Shaping a nanobody against a Veillonella phage protein

The target is a phage protein from Veillonella, or possibly one domain of it: MKKIECNYFGQGQYIYFNISRLAQLEQAIGVKAMELITTVPGLTELLHAFSIGLAHEQRQTPNWYANRIDELLEEGVTFDELSTVVLKALIGSGLLGKKAYAMAFPDEAVESDNEEVKN

The starting binder is a nanobody of 125 residues: QVQLVESGGGLVQTGGSLRLSCAASGRTDRIHVMGWFRQAPGKEREFVSSIYWEFGLPFYANSVKGRFTISRDNAKNTVYLQMNSLKAEDTAVYYCAAMVGLRGNIAKPETYDYWGQGTQVTVSS

Predicted structure:
């Protein structure tokens, strides 16, 4: 899995999802994690994703994250920016497979994948 | 505001290929998803393909997987739809769409904020 830089809730933090965290997220939100990539996280899903994906940085509730996001919005951070971080972390878990991972993180991909997509 | 201009439609025989283009202009810095939808006479507008702008990650309707490829030219703010192995059921008006912000399901037309005028694709035997 890929750890995504996330400074919104503390300097030098990283958000990531391994299998255990993906399972916790799915149980908390009632939908499959793969569906968040196509449906884009709503507010509740975003809060749970931060709570779970940053659990190693701080053990805080979705509500704690809601209060921090209120402050961030006042400072000019957008929901789109926050959602993008969570989407990157979900894609970085590898749940969409090697092709999707390589497309999203090309600096880490082997160039040979170029031949698979054709057509 | 965002303006979308499609091109590349036309008449093609079954098994043929077409490449559609959609050039975006205006306030394009806020586009997060671009996609293609199509509407055949008497049918509802249906999802064909979308691409996340930042991730370059494409998604396809089941009916076009393996035949259609969506791509992006970053320098031209343009998305393309390469349509291969065309079938009669692909006949439709194809619409380019743009989602500003990450607001919902990329396969649903109601989540897209801007639309082009459409380009006709006709597949004949």
């Amino acid at each position: 899995m890929k750890k995504i830089e996330c400074n919104y809730f503390g300097q030098g933090q990283y958000i990531y999802f391994n299998i255990s965290r993906l399972a916790q997220l799915e149980q908390a939100i009632g939908v499959k994690a793969m569906e968040l990539i196509t449906t884009v996280p709503g507010l509740t899903e975003l809060l749970h994703a931060f709570s779970i994906g940053l659990a190693h940085e701080q053990r805080q509730t979705p509500n704690w994250y809601a209060n921090r996001i209120d402050e961030l919005l006042e400072e000019g951070v957008t929901f789109d920016e926050l959602s993008t971080v969570v989407l990157k972390a979900l894609i970085g878990s590898g749940l969409l497979g090697k092709k999707a991972y390589a497309m999203a993180f090309p600096d880490e991909a082997v160039e040979s994948d170029n031949e698979e997509v054709k057509n | 505001q965002v303006q979308l201009v499609e091109s590349g439609g036309g008449l093609v025989q079954t098994g043929g290929s077409l490449r559609l283009s959609c050039a975006a202009s205006g306030r394009t810095d806020r586009i997060h998803v671009m996609g293609w939808f199509r509407q055949a006479p008497g049918k509802e507008r249906e999802f064909v393909s979308s691409i996340y702008w930042e991730f370059g990650l494409p998604f396809y309707a089941n009916s076009v997987k393996g035949r259609f490829t969506i791509s992006r030219d970053n320098a031209k703010n343009t998305v393309y739809l390469q349509m291969n192995s065309l079938k009669a059921e692909d006949t439709a008006v194809y619409y380019c769409a743009a989602m500003v912000g990450l607001r919902g399901n990329i396969a649903k037309p109601e989540t897209y904020d801007y639309w082009g005028q459409g380009t006709q694709v006709t597949v004949s035997s």

The site is mostly helical. One part, around target Leu87, Ile91, Ala100 and Met103, is hydrophobic, with Lys88 alongside, and it meets the binder's CDR2 loop. Another, from target Ile37 to Val40, meets both CDR2 and CDR3, while target Asp80 touches CDR1 and CDR3. Residues are numbered sequentially along each chain, without an antibody numbering scheme.

All structures and outcomes here come from computation, and none from experiment. Each variant is made from the best design so far, the incumbent, and compared with it.

Q: With Phe59Leu, is the binder predicted to become less sticky toward the target?

A: Yes, much less sticky in the prediction. Binder Phe59, in CDR2, rests against target Ile37 and Thr38, and with leucine the binder cannot be placed reliably. Leucine is still hydrophobic, so the breadth of the flat ring is probably what matters. Phe59 stays.

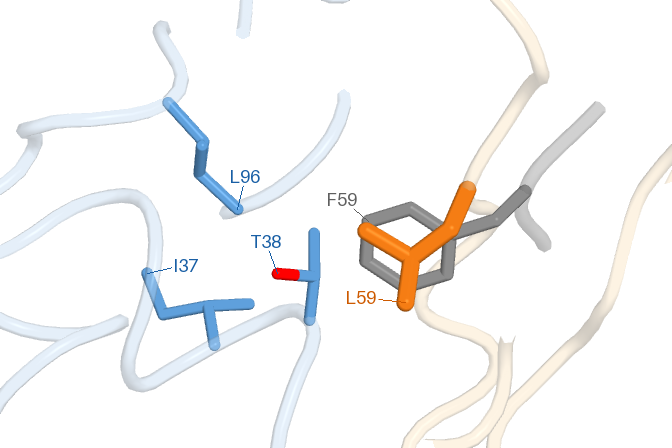
Phe59Leu, with the old side chain in gray, the new one in orange, and target Ile37, Thr38 and Leu96 in blue. These views use one predicted model apiece and draw its polar contacts as dashes; the text counts only contacts that most of the models share.

Q: Is the Phe55His variant expected to bind less or more avidly than the incumbent?

A: Far less avidly, as modelled. Binder Phe55, also in CDR2, lies among target Thr84, Leu87, Lys88 and Ile91. Histidine offers a smaller, more polar ring, which likely suits this greasy helical face poorly, and no dependable complex emerges.

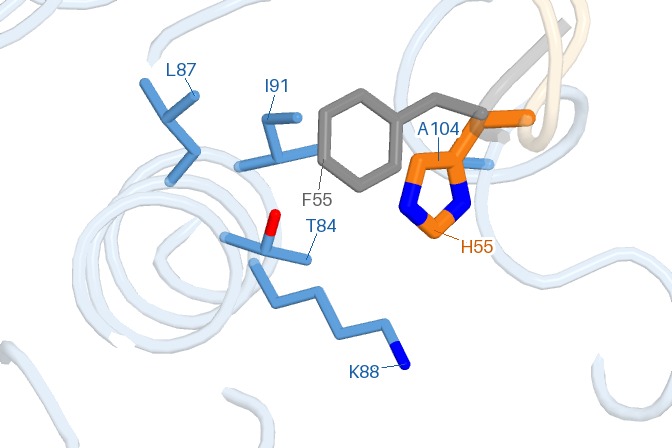
Phe55His, laid onto the incumbent's pose, with target Thr84, Leu87, Lys88, Ile91 and Ala104.

Q: Should the Phe55Tyr variant bind the target worse than the incumbent?

A: Yes, it is predicted to bind far worse. Tyrosine keeps the ring that meets target Leu87 and Ile91 and adds only a hydroxyl, yet the binder's position becomes uncertain. Burying a hydroxyl without a hydrogen-bond partner is costly, so this result and the histidine one suggest a dislike of poorly accommodated polar atoms. Neither mutation is kept.

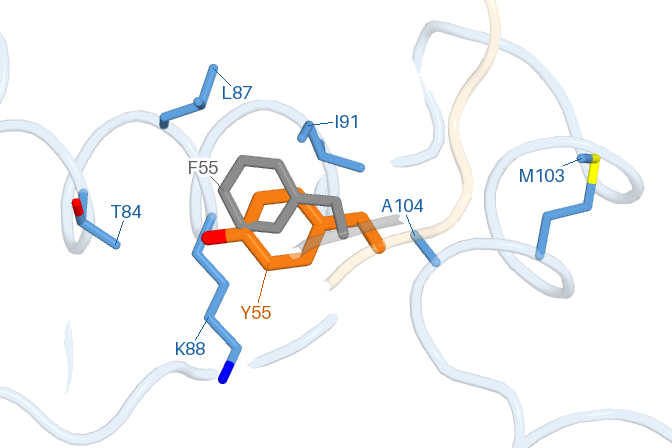
Phe55Tyr among target Thr84, Leu87, Lys88, Ile91, Met103 and Ala104.

Q: Does Tyr52Trp reduce predicted binding to the target?

A: Yes, it reduces it, and the mutation is dropped. Binder Tyr52, in CDR2, leans on target Ile37 and hydrogen-bonds to its backbone. Tryptophan is bulkier and lacks the hydroxyl, so it plausibly cannot reproduce that bond, though its own contacts are too uncertain to read.

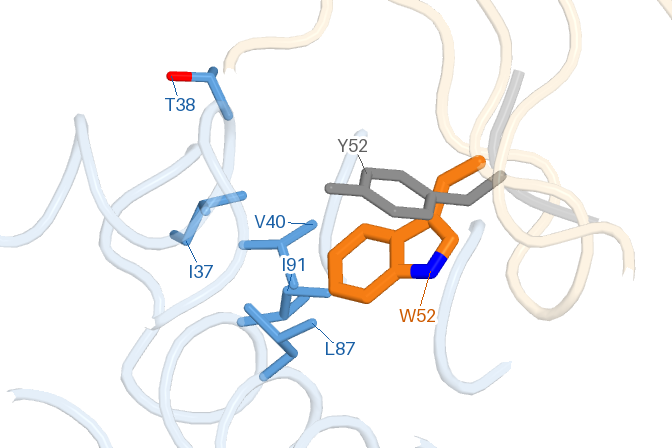
Tyr52Trp with target Ile37, Thr38, Val40, Leu87 and Ile91.

Q: Is Gly104Ser predicted to make this binder stickier to the target?

A: No, much less sticky by computation, so glycine remains. Binder Gly104, in CDR3, only grazes target Thr38, Thr39 and Val40, and the serine variant finds no settled placement. Glycine fits tight spaces and allows backbone turns that other residues resist, and either property may be needed here.

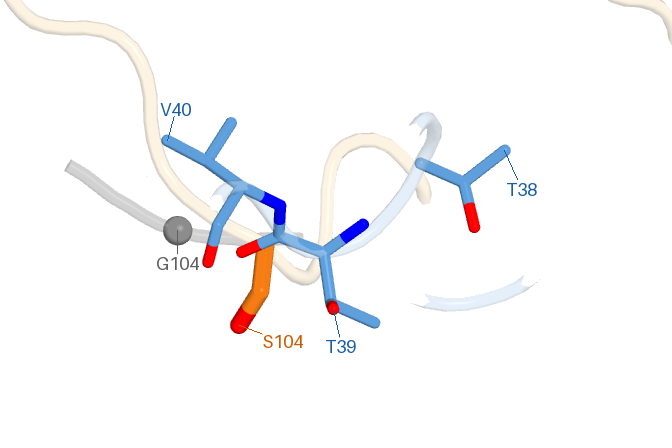
Gly104Ser, laid onto the incumbent's pose, with target Thr38, Thr39 and Val40.

Q: Relative to the incumbent, is Leu102Val modelled as a tighter or a looser binder?

A: Far looser in the model, and it is set aside. Binder Leu102, in CDR3, touches target Val40 while its backbone hydrogen-bonds to target Asp80. With valine, the arrangement of the complex is in doubt. Valine is shorter and branches next to the backbone, so it may both fall short of Val40 and disturb that bond.

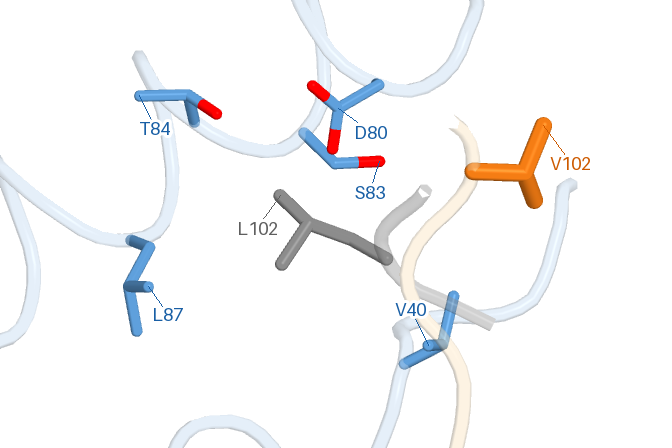
Leu102Val with target Val40, Asp80, Ser83, Thr84 and Leu87.

Q: With Arg103Trp, is the binder expected to become less sticky?

A: Yes, the predicted loss is large, and arginine stays. Binder Arg103, in CDR3, has no consistent contact with the target, and the variant gives no trustworthy structure, so contacts do not explain the result. An effect on the loop's shape is one possibility.

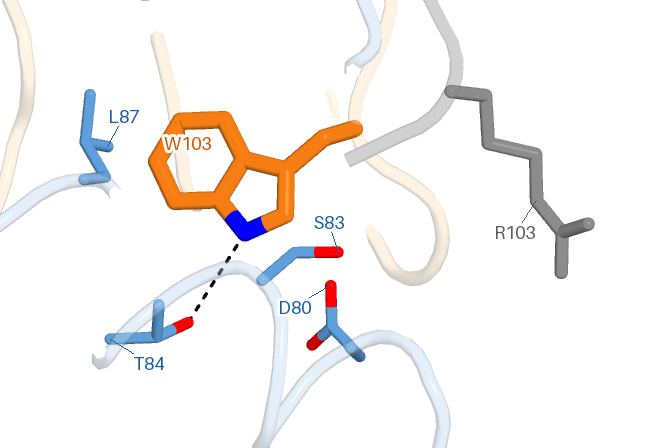
Arg103Trp with target Asp80, Ser83, Thr84 and Leu87.

Q: Does the Asn105Ile variant, as computed, bind less or more avidly than the incumbent?

A: Less avidly, by prediction. Binder Asn105, in CDR3, sits against target Thr39, whereas isoleucine leaves the docking unresolved. A small polar amide may suit this threonine neighbour, or the bend of the loop, better than a branched hydrocarbon does. The starting design is still the incumbent.

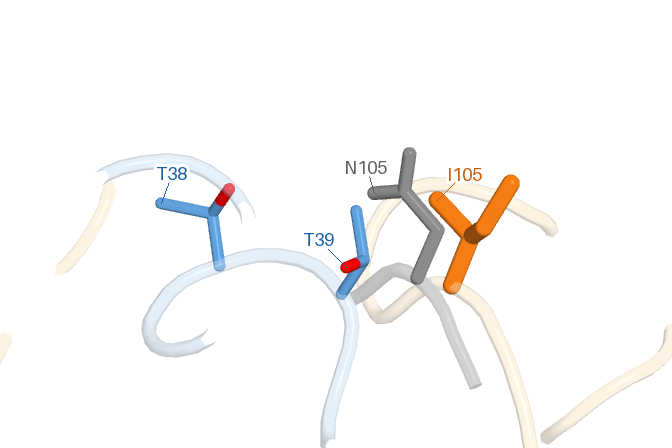
Asn105Ile beside target Thr38 and Thr39.

Q: Should the Ala107Leu variant bind worse than the incumbent?

A: No, it is predicted to bind far better, and it becomes the incumbent. Binder Ala107, in CDR3, makes no lasting contact with the target, but leucine reaches Thr38, a target residue already met by binder Phe59 and Ile106. Threonine has a methyl group as well as a hydroxyl, and the longer side chain probably extends the nonpolar cover around it.

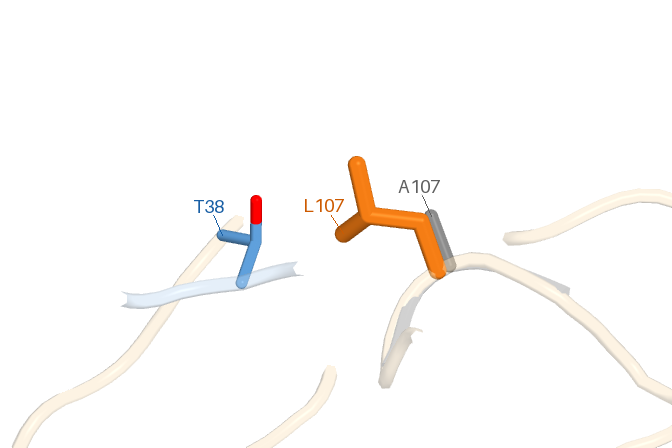
Ala107Leu beside target Thr38.

Q: Does Gly104Val reduce predicted binding?

A: Yes, it reduces it sharply. Glycine's light brush with target Thr38, Thr39 and Val40 gives way to a complex that cannot be modelled with any assurance. Polar serine and nonpolar valine both fare badly, which points to room or backbone geometry as the likely constraint. Glycine is retained.

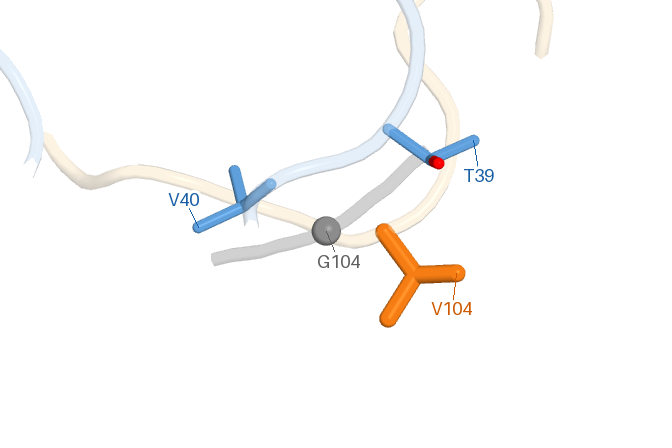
Gly104Val beside target Thr39 and Val40.

Q: Is Leu107Ser expected to make the binder stickier?

A: No, far less sticky in the prediction, so leucine stays. Binder Leu107 lies against target Thr38, and the short, polar serine keeps no regular contact with the target. Like the original alanine it seems to lack the reach, which supports the idea that this contact is valuable.

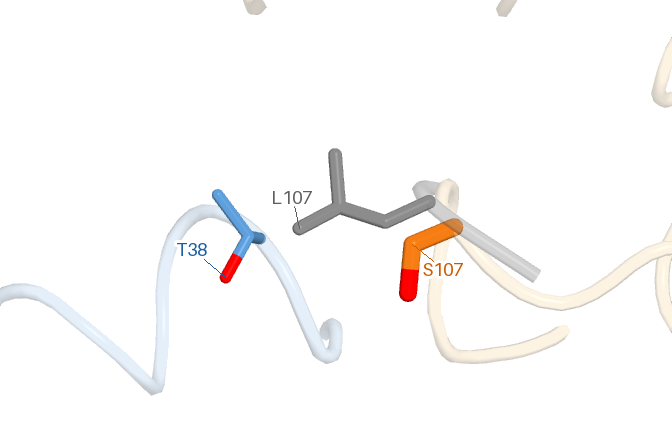
Leu107Ser beside target Thr38.

Q: Relative to the incumbent, is Glu54His predicted to be a tighter or a looser binder?

A: Much looser, as computed, and it is not carried forward. Binder Glu54, in CDR2, forms a salt bridge with target Lys88. Histidine gives that up and touches target Asp80 instead. The new contact apparently cannot make up for the loss of the negatively charged side chain.

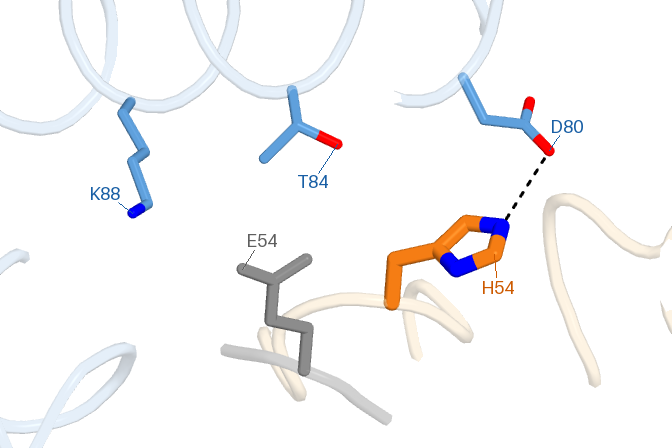
Glu54His with target Asp80, Thr84 and Lys88.

Q: With Leu107Ile, does the modelled binder become less sticky?

A: Yes, it is predicted to be much less sticky. Leucine meets target Thr38, while its isomer yields no clear binding arrangement. The two are alike in size and greasiness, so shape is the likely difference: isoleucine branches closer to the backbone and may crowd the loop or miss the threonine. Leu107 remains.

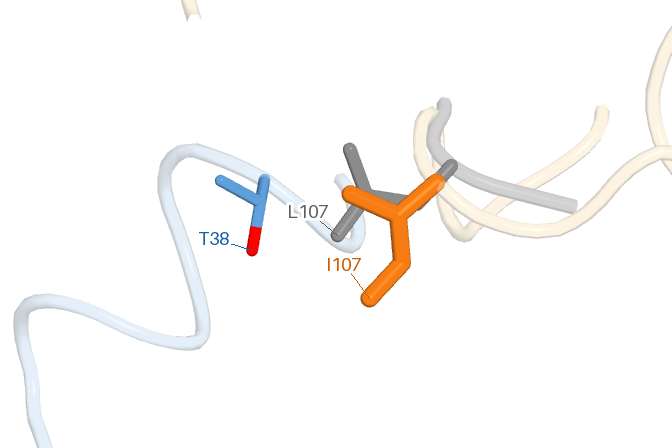
Leu107Ile beside target Thr38.

Q: Is the Phe55Trp variant expected to bind less or more avidly than the incumbent?

A: More avidly in the model, and Trp55 joins Leu107 in the new incumbent. Tryptophan keeps the contacts with target Thr84, Leu87, Lys88 and Ile91 and extends to Ala104. Elsewhere, binder Leu102 gains a contact with target Thr84. Tryptophan has a polar ring nitrogen, but it brings more nonpolar surface than histidine or tyrosine, and it probably fills this patch more completely than phenylalanine.

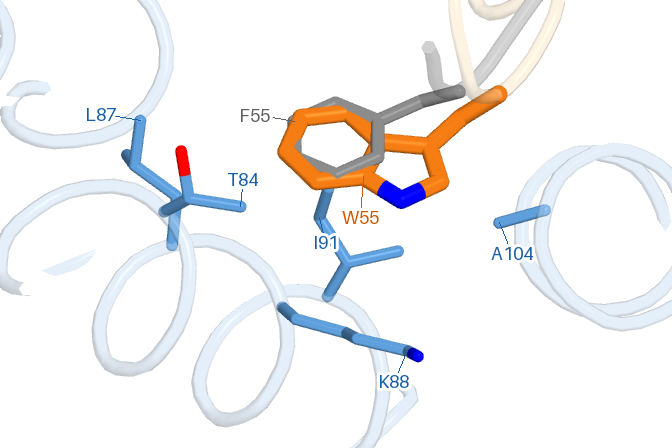
Phe55Trp among target Thr84, Leu87, Lys88, Ile91 and Ala104.

Q: Should the Glu54Ser variant bind worse than the incumbent?

A: Yes, far worse by prediction, so glutamate stays. In this incumbent, binder Glu54 no longer shows its salt bridge and merely skims target Thr84, yet serine leaves the binder without a reliable placement. So faint a contact does not explain the loss. Both replacements remove a negative charge, so longer-range attraction or support of CDR2 may be involved.

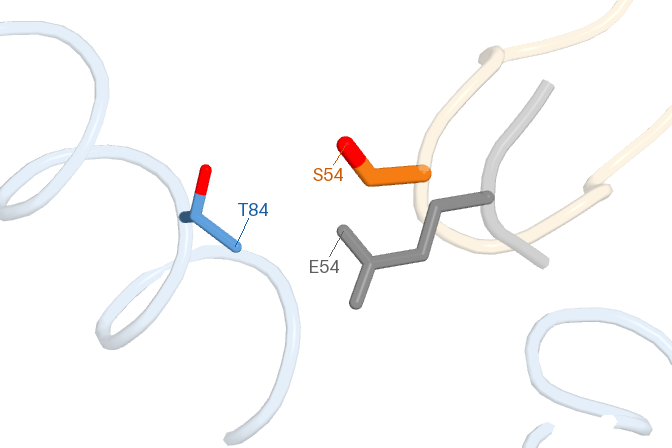
Glu54Ser beside target Thr84.

Q: Does Gly101His reduce predicted binding?

A: No, it increases it, and the mutation is kept. Binder position 101, in CDR3, only brushes target Asp80 with either residue, and the changes appear elsewhere. Relative to the incumbent, binder His32 in CDR1 gains a close contact and a hydrogen bond with Asp80, binder Tyr52 settles against target Ile37 again, and binder Leu102 loses its contact with target Thr84. The benefit may therefore be indirect, through the positioning of neighbouring loops.

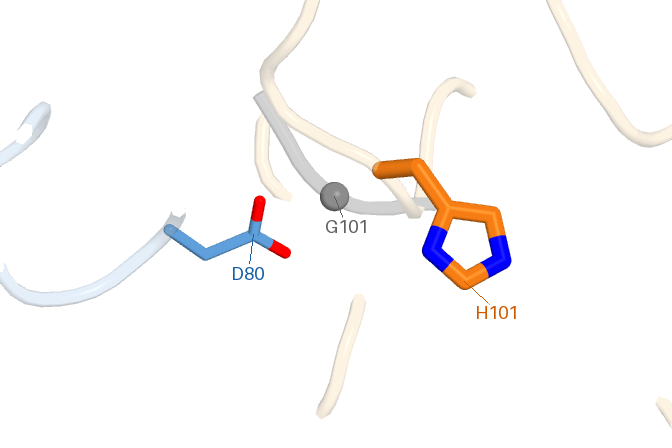
Gly101His beside target Asp80.

The best design overall is Phe55Trp + Gly101His + Ala107Leu, predicted to bind far better than the start and modelled with a confident interface. Its sequence is: QVQLVESGGGLVQTGGSLRLSCAASGRTDRIHVMGWFRQAPGKEREFVSSIYWEWGLPFYANSVKGRFTISRDNAKNTVYLQMNSLKAEDTAVYYCAAMVHLRGNILKPETYDYWGQGTQVTVSS

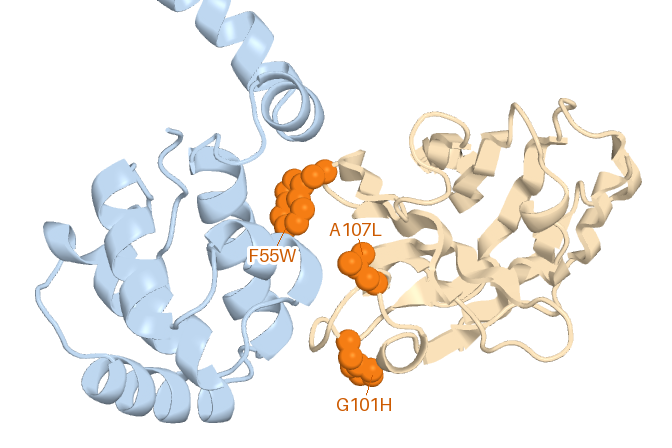
The whole final complex, with the target in pale blue, the binder in pale orange, and binder Trp55, His101 and Leu107 as orange spheres.

The predictions favor a binder that covers the target's hydrophobic helical surface with CDR2. Binder position 55 does best with a large, mostly nonpolar ring, tryptophan, spanning target Thr84, Leu87, Lys88, Ile91 and Ala104. Binder Leu57 and Pro58, never varied, continue that cover over target Leu96, Ala100 and Met103. Around target Ile37 and Thr38, the favored binder residues are Tyr52 with its hydrogen bond to the target backbone, aromatic Phe59, and leucine at 107, next to the backbone hydrogen bond made by Ile106. Target Asp80 is held by binder His32 and the backbone of Leu102, apparently with help from histidine at 101.

The predictions also favor keeping binder Glu54, Arg103 and Gly104, although they touch the target little or not at all in the final design. They argue against histidine or tyrosine at 55, tryptophan at 52, leucine at 59 and short side chains at 107. Side chains that branch next to the backbone lose wherever they are tried in CDR3, at 102, 104, 105 and 107, so added hydrophobic surface appears to help only when its shape fits.